Engineer: The target is a DNA polymerase beta domain protein region from Chrysiogenaceae.

Target sequence: MLHEALKQTNLTAEETRALEKALKQVKTKFAKVVTNAVIYGSTIKQSEPVKRKDLNVLVIMNQKDNDVARSLEEVLEQVDKKIKLDLKILSLEEYVAEAHLESSFYRKVTQEGVEIYKNDELLEPVSS

Starting minibinder: MLEEIIRRVVEEVRREDPDVDDWKIRLAVLAFRSYVKKYGLDDEEELVRLLRELLYEFIRRRR

All structures and binding effects here come from predictions of the complex, not from measurements.

How does W23S/K24I in the binder look for binding?

Analyst: Very poor; predicted binding deteriorates sharply. In the binder's second helix, W23 lies against target V38, V109, G113 and E115, while K24 hydrogen-bonds to the target's T110 backbone. The variant has no reliable placement. Losing the large ring, the hydrogen bond or both could be responsible.

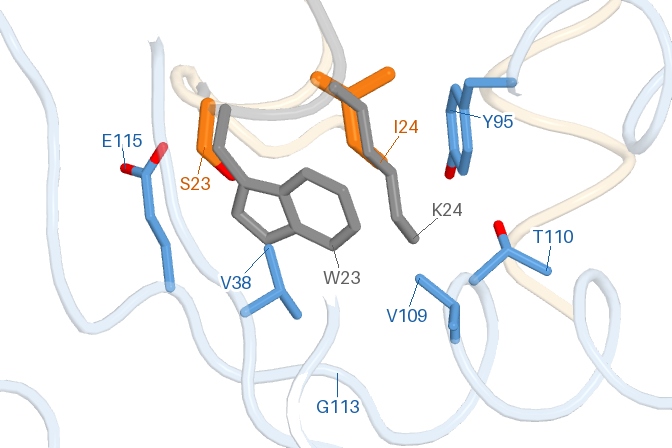
W23S/K24I laid onto the earlier pose, with old side chains gray, new ones orange and target residues, including V38, T110 and E115, blue. The close-ups each come from a single predicted structure, whose polar contacts are dashed; the text goes by what most predictions agree on, which may be fewer bonds.

Engineer: Is K24R/L30E better, worse or the same as the parent sequence?

Analyst: Far worse in the prediction, with no convincing binding position. Binder L30 rests against target L92 and L123, where a charged glutamate is plausibly costly, though K24R may contribute.

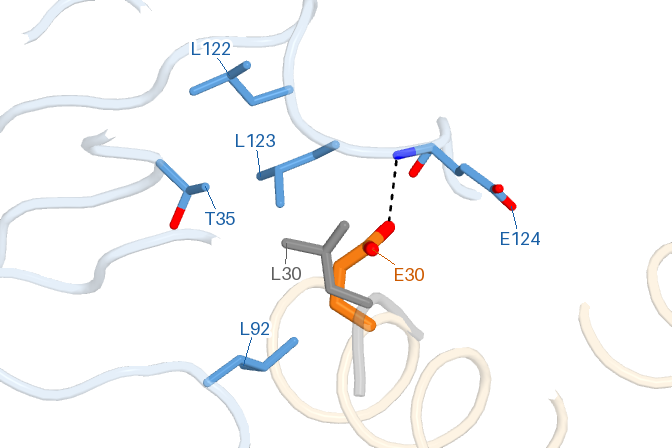
L30E near target L92, L123 and E124.

Engineer: Evaluate the effect of L30N/R60M on affinity.

Analyst: Predicted affinity increases, and this becomes the parent sequence. The smaller, neutral N30 keeps target L123 but leaves L92. In the third helix, M60 gives up arginine's contacts with target Y106 and T110. The binder shifts, bringing W23 against target V114 and S34 against target L92. Both mutated positions lose contacts, so these don't readily explain the gain.

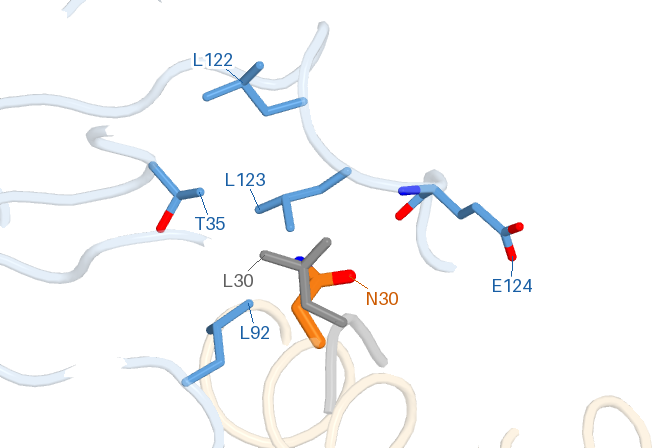
L30N near target L92 and L123.

Engineer: How would N30L/S34V change engagement with the target?

Analyst: It weakens predicted engagement. L30 reaches target T35 and L92 as well as L123. V34 stays against target L92 but lacks the hydroxyl that hydrogen-bonds serine to target E93. That loss, or the accompanying shift, may outweigh the added hydrophobic contact.

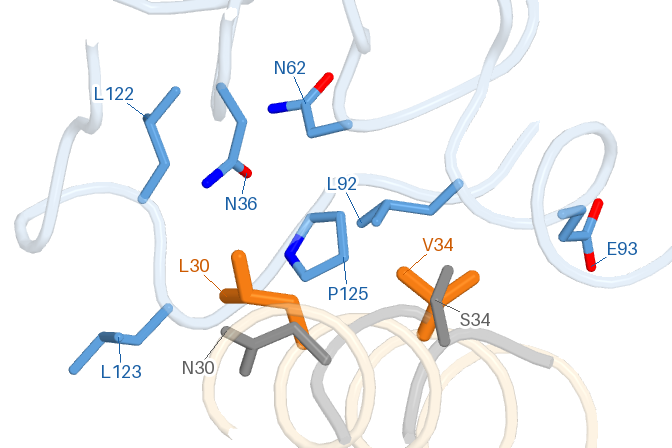
N30L/S34V near target L92, E93 and L123.

Engineer: How does L27M/R33L look for binding?

Analyst: Poor; modelled binding deteriorates. M27, in the second helix, adds target N36 and I60 to the contact with Y95. However, binder R33 forms a salt bridge with target E124 and hydrogen bonds to the E124 and P125 backbone, whereas L33 merely leans on P125. Losing those polar links may be the cost.

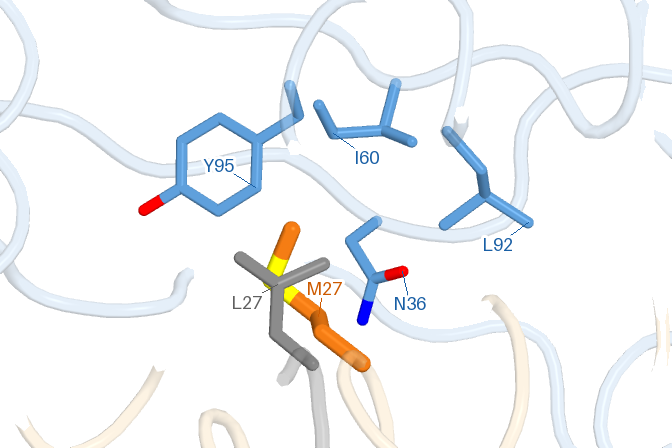
L27M near target N36, I60 and Y95.

Engineer: Is R33K/Y56R better, worse or the same?

Analyst: Worse, as computed. K33 keeps the positive charge but only grazes target E124, suggesting that arginine's branched hydrogen-bonding group matters in this parent sequence. R56, in the third helix, also loses tyrosine's contact with target E102, so the effects can't be separated.

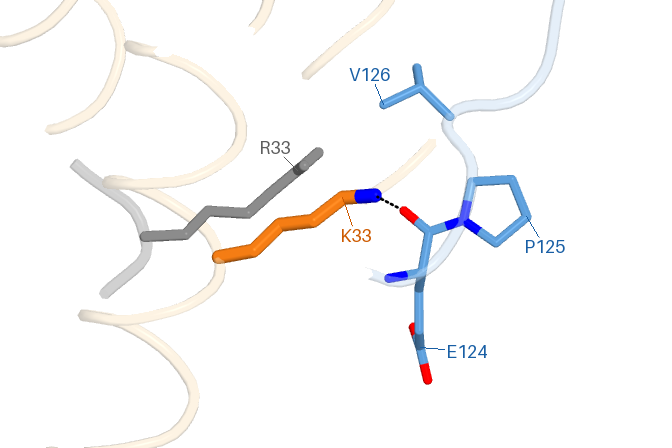
R33K near target E124, P125 and V126.

Engineer: Evaluate the effect of L27F/R52L/F58L on affinity.

Analyst: Predicted affinity increases greatly, and all three mutations carry forward. Where L27 touches only target Y95, F27 meets N36, I60, L92, Y95 and L123. The broad ring probably fills this largely hydrophobic patch better, although it isn't tried alone. Binder position 52 has no lasting contact before or after, and L58 loses phenylalanine's contact with target T110. The binder also shifts, so its W23 leaves target V38 and V109, meets N36 and hydrogen-bonds to E115.

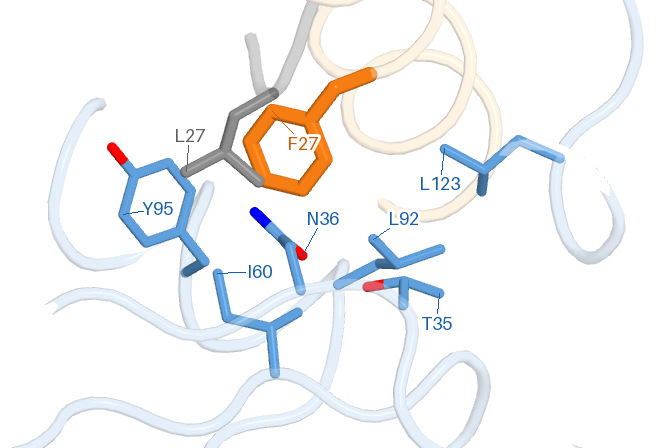
L27F near target N36, I60, L92, Y95 and L123.

Engineer: How would L2F/R33K/Y35M change engagement?

Analyst: It greatly weakens predicted engagement, leaving no dependable pose. Binder Y35 lies across target E93, V96, A97 and H100 and hydrogen-bonds to H100; methionine has neither its ring nor its hydroxyl. That seems the likeliest cause, since binder L2 makes no stable contact and R33 now only brushes target E124.

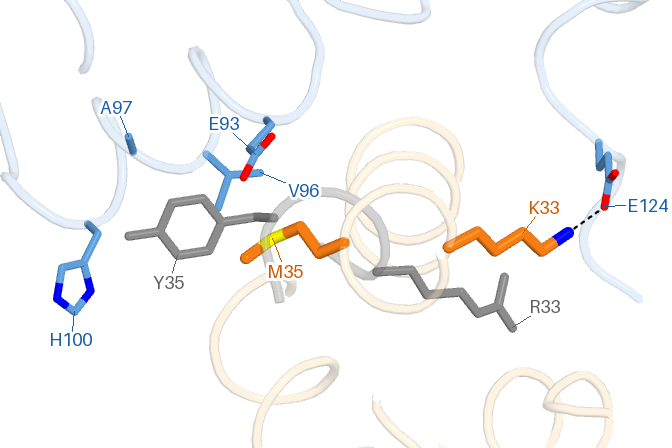
Y35M and R33K near target V96, H100 and E124.

Engineer: How does R33K/E57L/R62V look for binding?

Analyst: Poor; computed binding deteriorates. K33 skims target E124 as arginine does, and binder loop position 62 stays out of regular contact. In the third helix, E57 rests on target Y106 and T110, whereas L57 meets A99 and H100 and makes a backbone hydrogen bond to Y106. The binder sits differently overall, perhaps less favorably.

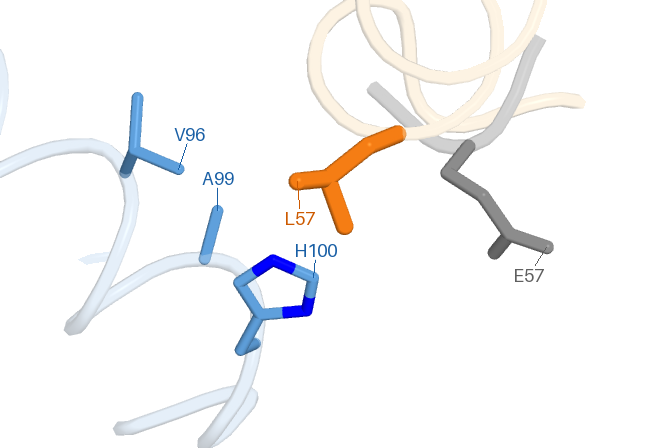
E57L near target V96, A99 and H100, with the old binder laid onto the new pose.

Engineer: Is Y35D/L41I/E57R better, worse or the same as the parent sequence?

Analyst: Worse, by prediction. D35 loses all of tyrosine's contacts, and loop residue I41 loses a faint touch on target H100. R57 gains a salt bridge with target E102, but the binder shifts and W23 loses its hydrogen bond to target E115. The new charge pair apparently doesn't compensate.

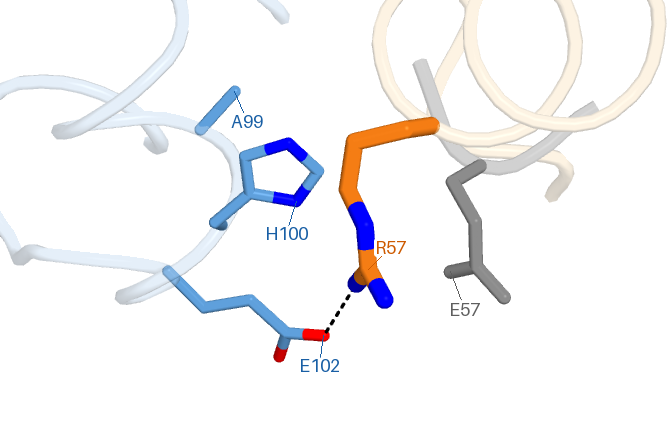
E57R near target A99, H100 and E102, with the old binder laid onto the new pose.

Engineer: Evaluate the effect of F27V/S34N on affinity.

Analyst: Expected affinity falls steeply, and the binder's placement is uncertain. Valine is probably too short to span target I60, L92, Y95 and L123 as F27 does. S34N may also disturb the hydrogen bond to target E93.

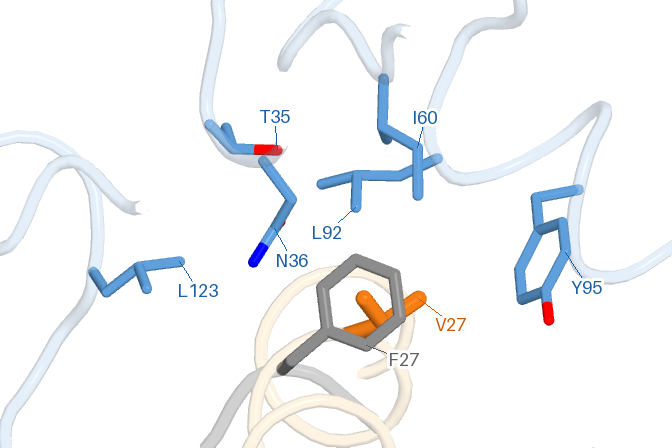
F27V near target I60, L92, Y95 and L123.

Engineer: How would A31M/K38F/E57A change engagement?

Analyst: It severely weakens modelled engagement, with no trustworthy pose. In the parent sequence, A31 meets target L92, K38 meets target E93, and E57 meets target Y106 and T110. Methionine may crowd alanine's space, and phenylalanine removes a positive charge beside an acid, but no mutation can be singled out.

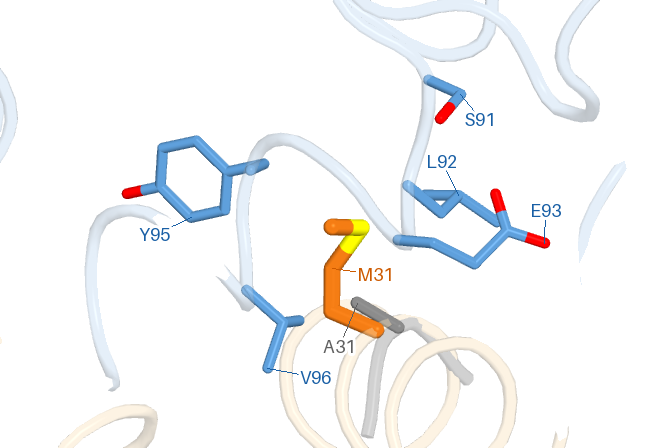
A31M laid onto the earlier pose near target L92, Y95 and V96.

Engineer: How does S34L/L54G look for binding?

Analyst: Very poor; predicted binding drops sharply and no clear pose emerges. L34 cannot make serine's hydrogen bond to target E93. G54 removes the leucine that covers target V96 and A99, and glycine's flexibility may also loosen the binder's third helix.

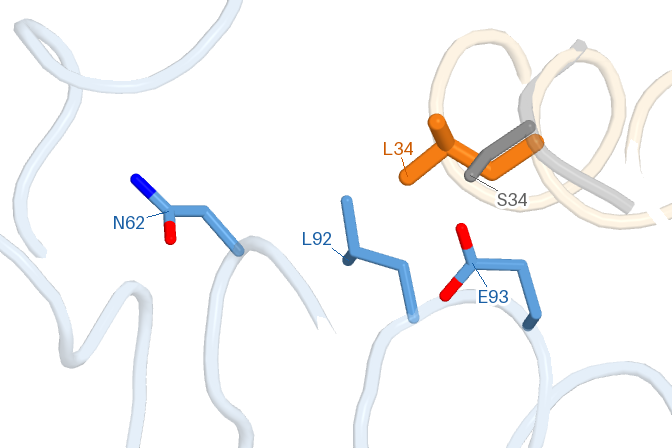
S34L laid onto the earlier pose near target N62, L92 and E93.

Engineer: Is F27L/S34V/I59V better, worse or the same?

Analyst: Much worse, as modelled. L27 keeps target I60 and Y95 but loses N36, L92 and L123. V34 trades the hydrogen bond to target E93 for contact with L92, and neither residue at binder position 59 consistently meets the target. Reduced coverage at 27 is the leading suspect.

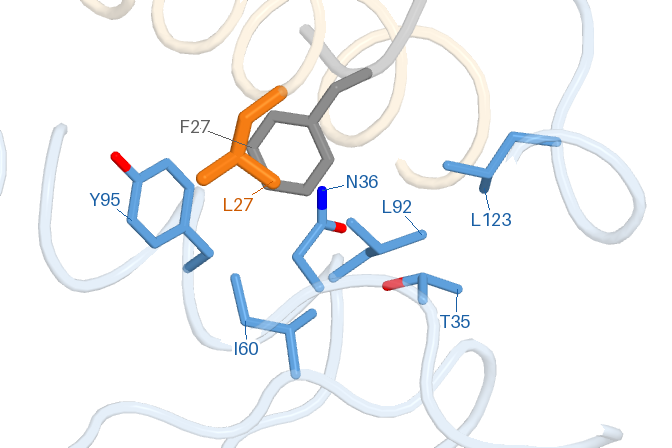
F27L near target I60, L92, Y95 and L123.

Engineer: Evaluate the effect of R14K/F27L/V29S on affinity.

Analyst: Predicted affinity decreases greatly. L27 again misses target L92 and L123. The binder also loses contacts on the target's tail: K14, in the first helix, lacks arginine's hydrogen bond to the S127 backbone, and S29 lacks valine's contact with V126. All three may contribute.

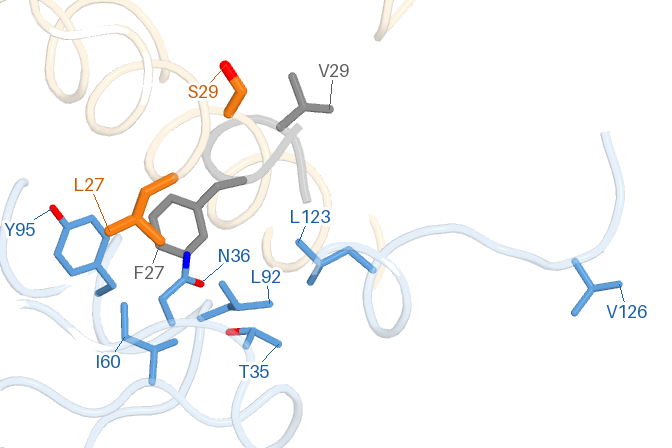
F27L and V29S near target L92, Y95, L123 and V126.

Engineer: How would F27I/V29I change engagement?

Analyst: It weakens computed engagement drastically. I27 retains target N36, I60 and Y95 but not L92 or L123, and I29 loses target V126 as the binder shifts. Both replacements are hydrophobic, which suggests that shape matters as well as greasiness.

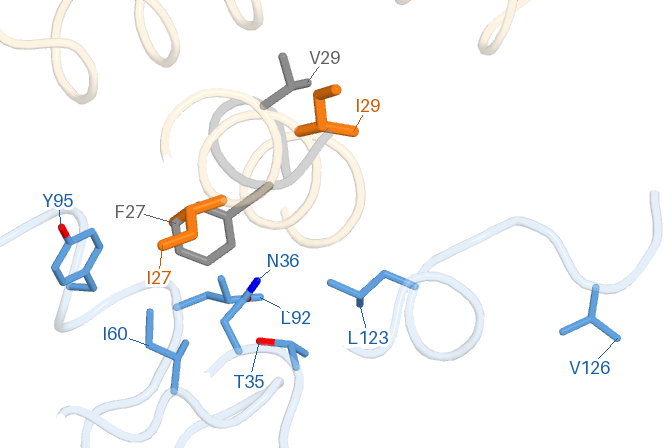
F27I/V29I near target I60, L92, L123 and V126.

Engineer: How does W23D/Y35H look for binding?

Analyst: Very poor; predicted binding deteriorates greatly, without a credible pose. Binder W23 covers target N36, E115, K118, N119, D120 and L123. Aspartate would remove that broad surface and put negative charge near two acids. H35 may also fall short of tyrosine's reach along the target helix around V96 and H100.

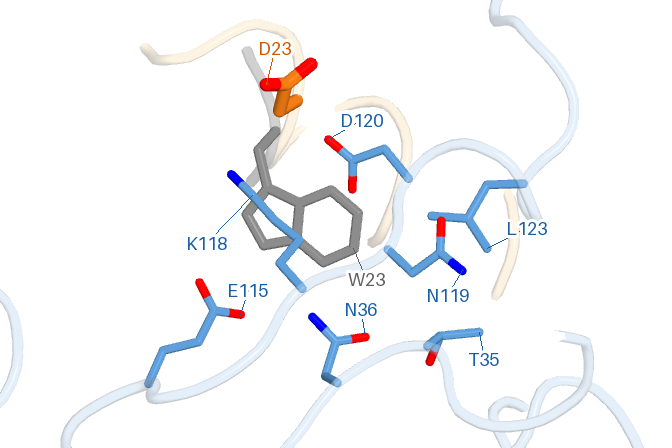
W23D near target N36, E115, K118 and D120.

Engineer: Is E57F/L58V better, worse or the same?

Analyst: About the same in predicted binding, so the parent sequence stays. F57 keeps target T110 but leaves Y106, which binder E53 picks up, possibly offsetting the loss. Neither leucine nor valine at 58 holds a target contact.

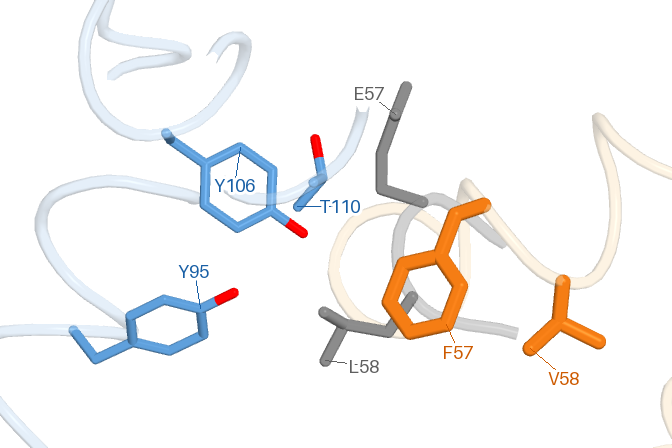
E57F/L58V near target Y95, Y106 and T110.

Engineer: Evaluate the effect of S34V/E57Q on affinity.

Analyst: Predicted affinity increases, and both mutations are kept. V34 rests against target E93 instead of hydrogen-bonding to it. The uncharged Q57 keeps target T110 and leaves Y106, which hydrogen-bonds to binder E53. Binder E46 also meets target H100, and R14 bonds to the target's S128 backbone. These indirect gains may explain the result. S34V also appears in two losing variants, where it contacts target L92, so its value may depend on context.

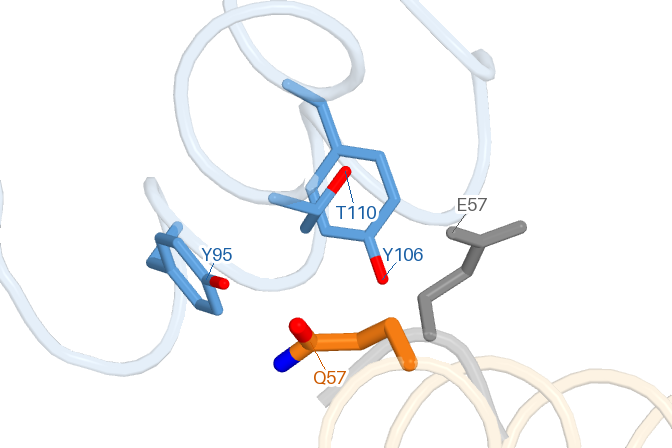
E57Q near target Y95, Y106 and T110.

Engineer: Which design is best overall?

Analyst: The one carrying L27F/L30N/S34V/R52L/E57Q/F58L/R60M. Its interface is confidently modelled, and its predicted binding is far better than the starting design's.

Final sequence: MLEEIIRRVVEEVRREDPDVDDWKIRFAVNAFRVYVKKYGLDDEEELVRLLLELLYQLIMRRR

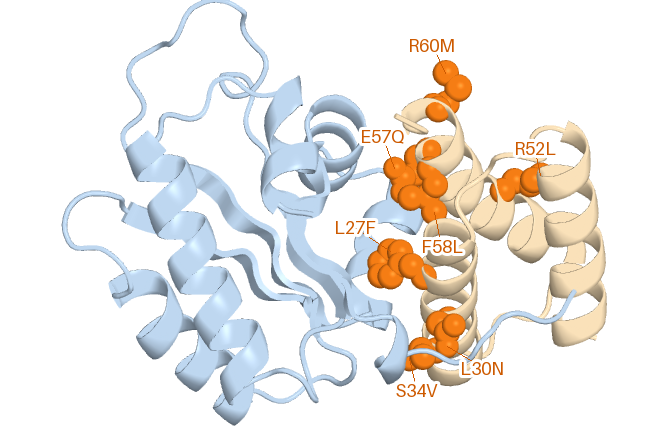
The whole final complex, with the target pale blue, the binder pale orange and side chains that differ from the start as orange spheres.

Engineer: What does this target want from a binder?

Analyst: The predictions favor three aromatic anchors on the binder's second helix: W23 by target N36, E115 and K118; F27 across target I60, L92, Y95 and L123; and Y35 along target V96 and H100. Around them, they favor a neutral, polar N30 bonding to the target's E124 backbone, a small A31 against target L92, and a compact V34 and positive K38 beside target E93.

At the edges, binder R14 and V29 hold the target's tail, hydrophobic L50 and L54 cover target V96, and polar E53 and Q57 meet target Y106 and T110.

Since the mutations come in groups, individual roles remain inferences. Still, the predictions argue against shrinking the aromatics, putting an acid at 23, 30 or 35, adding bulk at 31 or placing glycine at 54.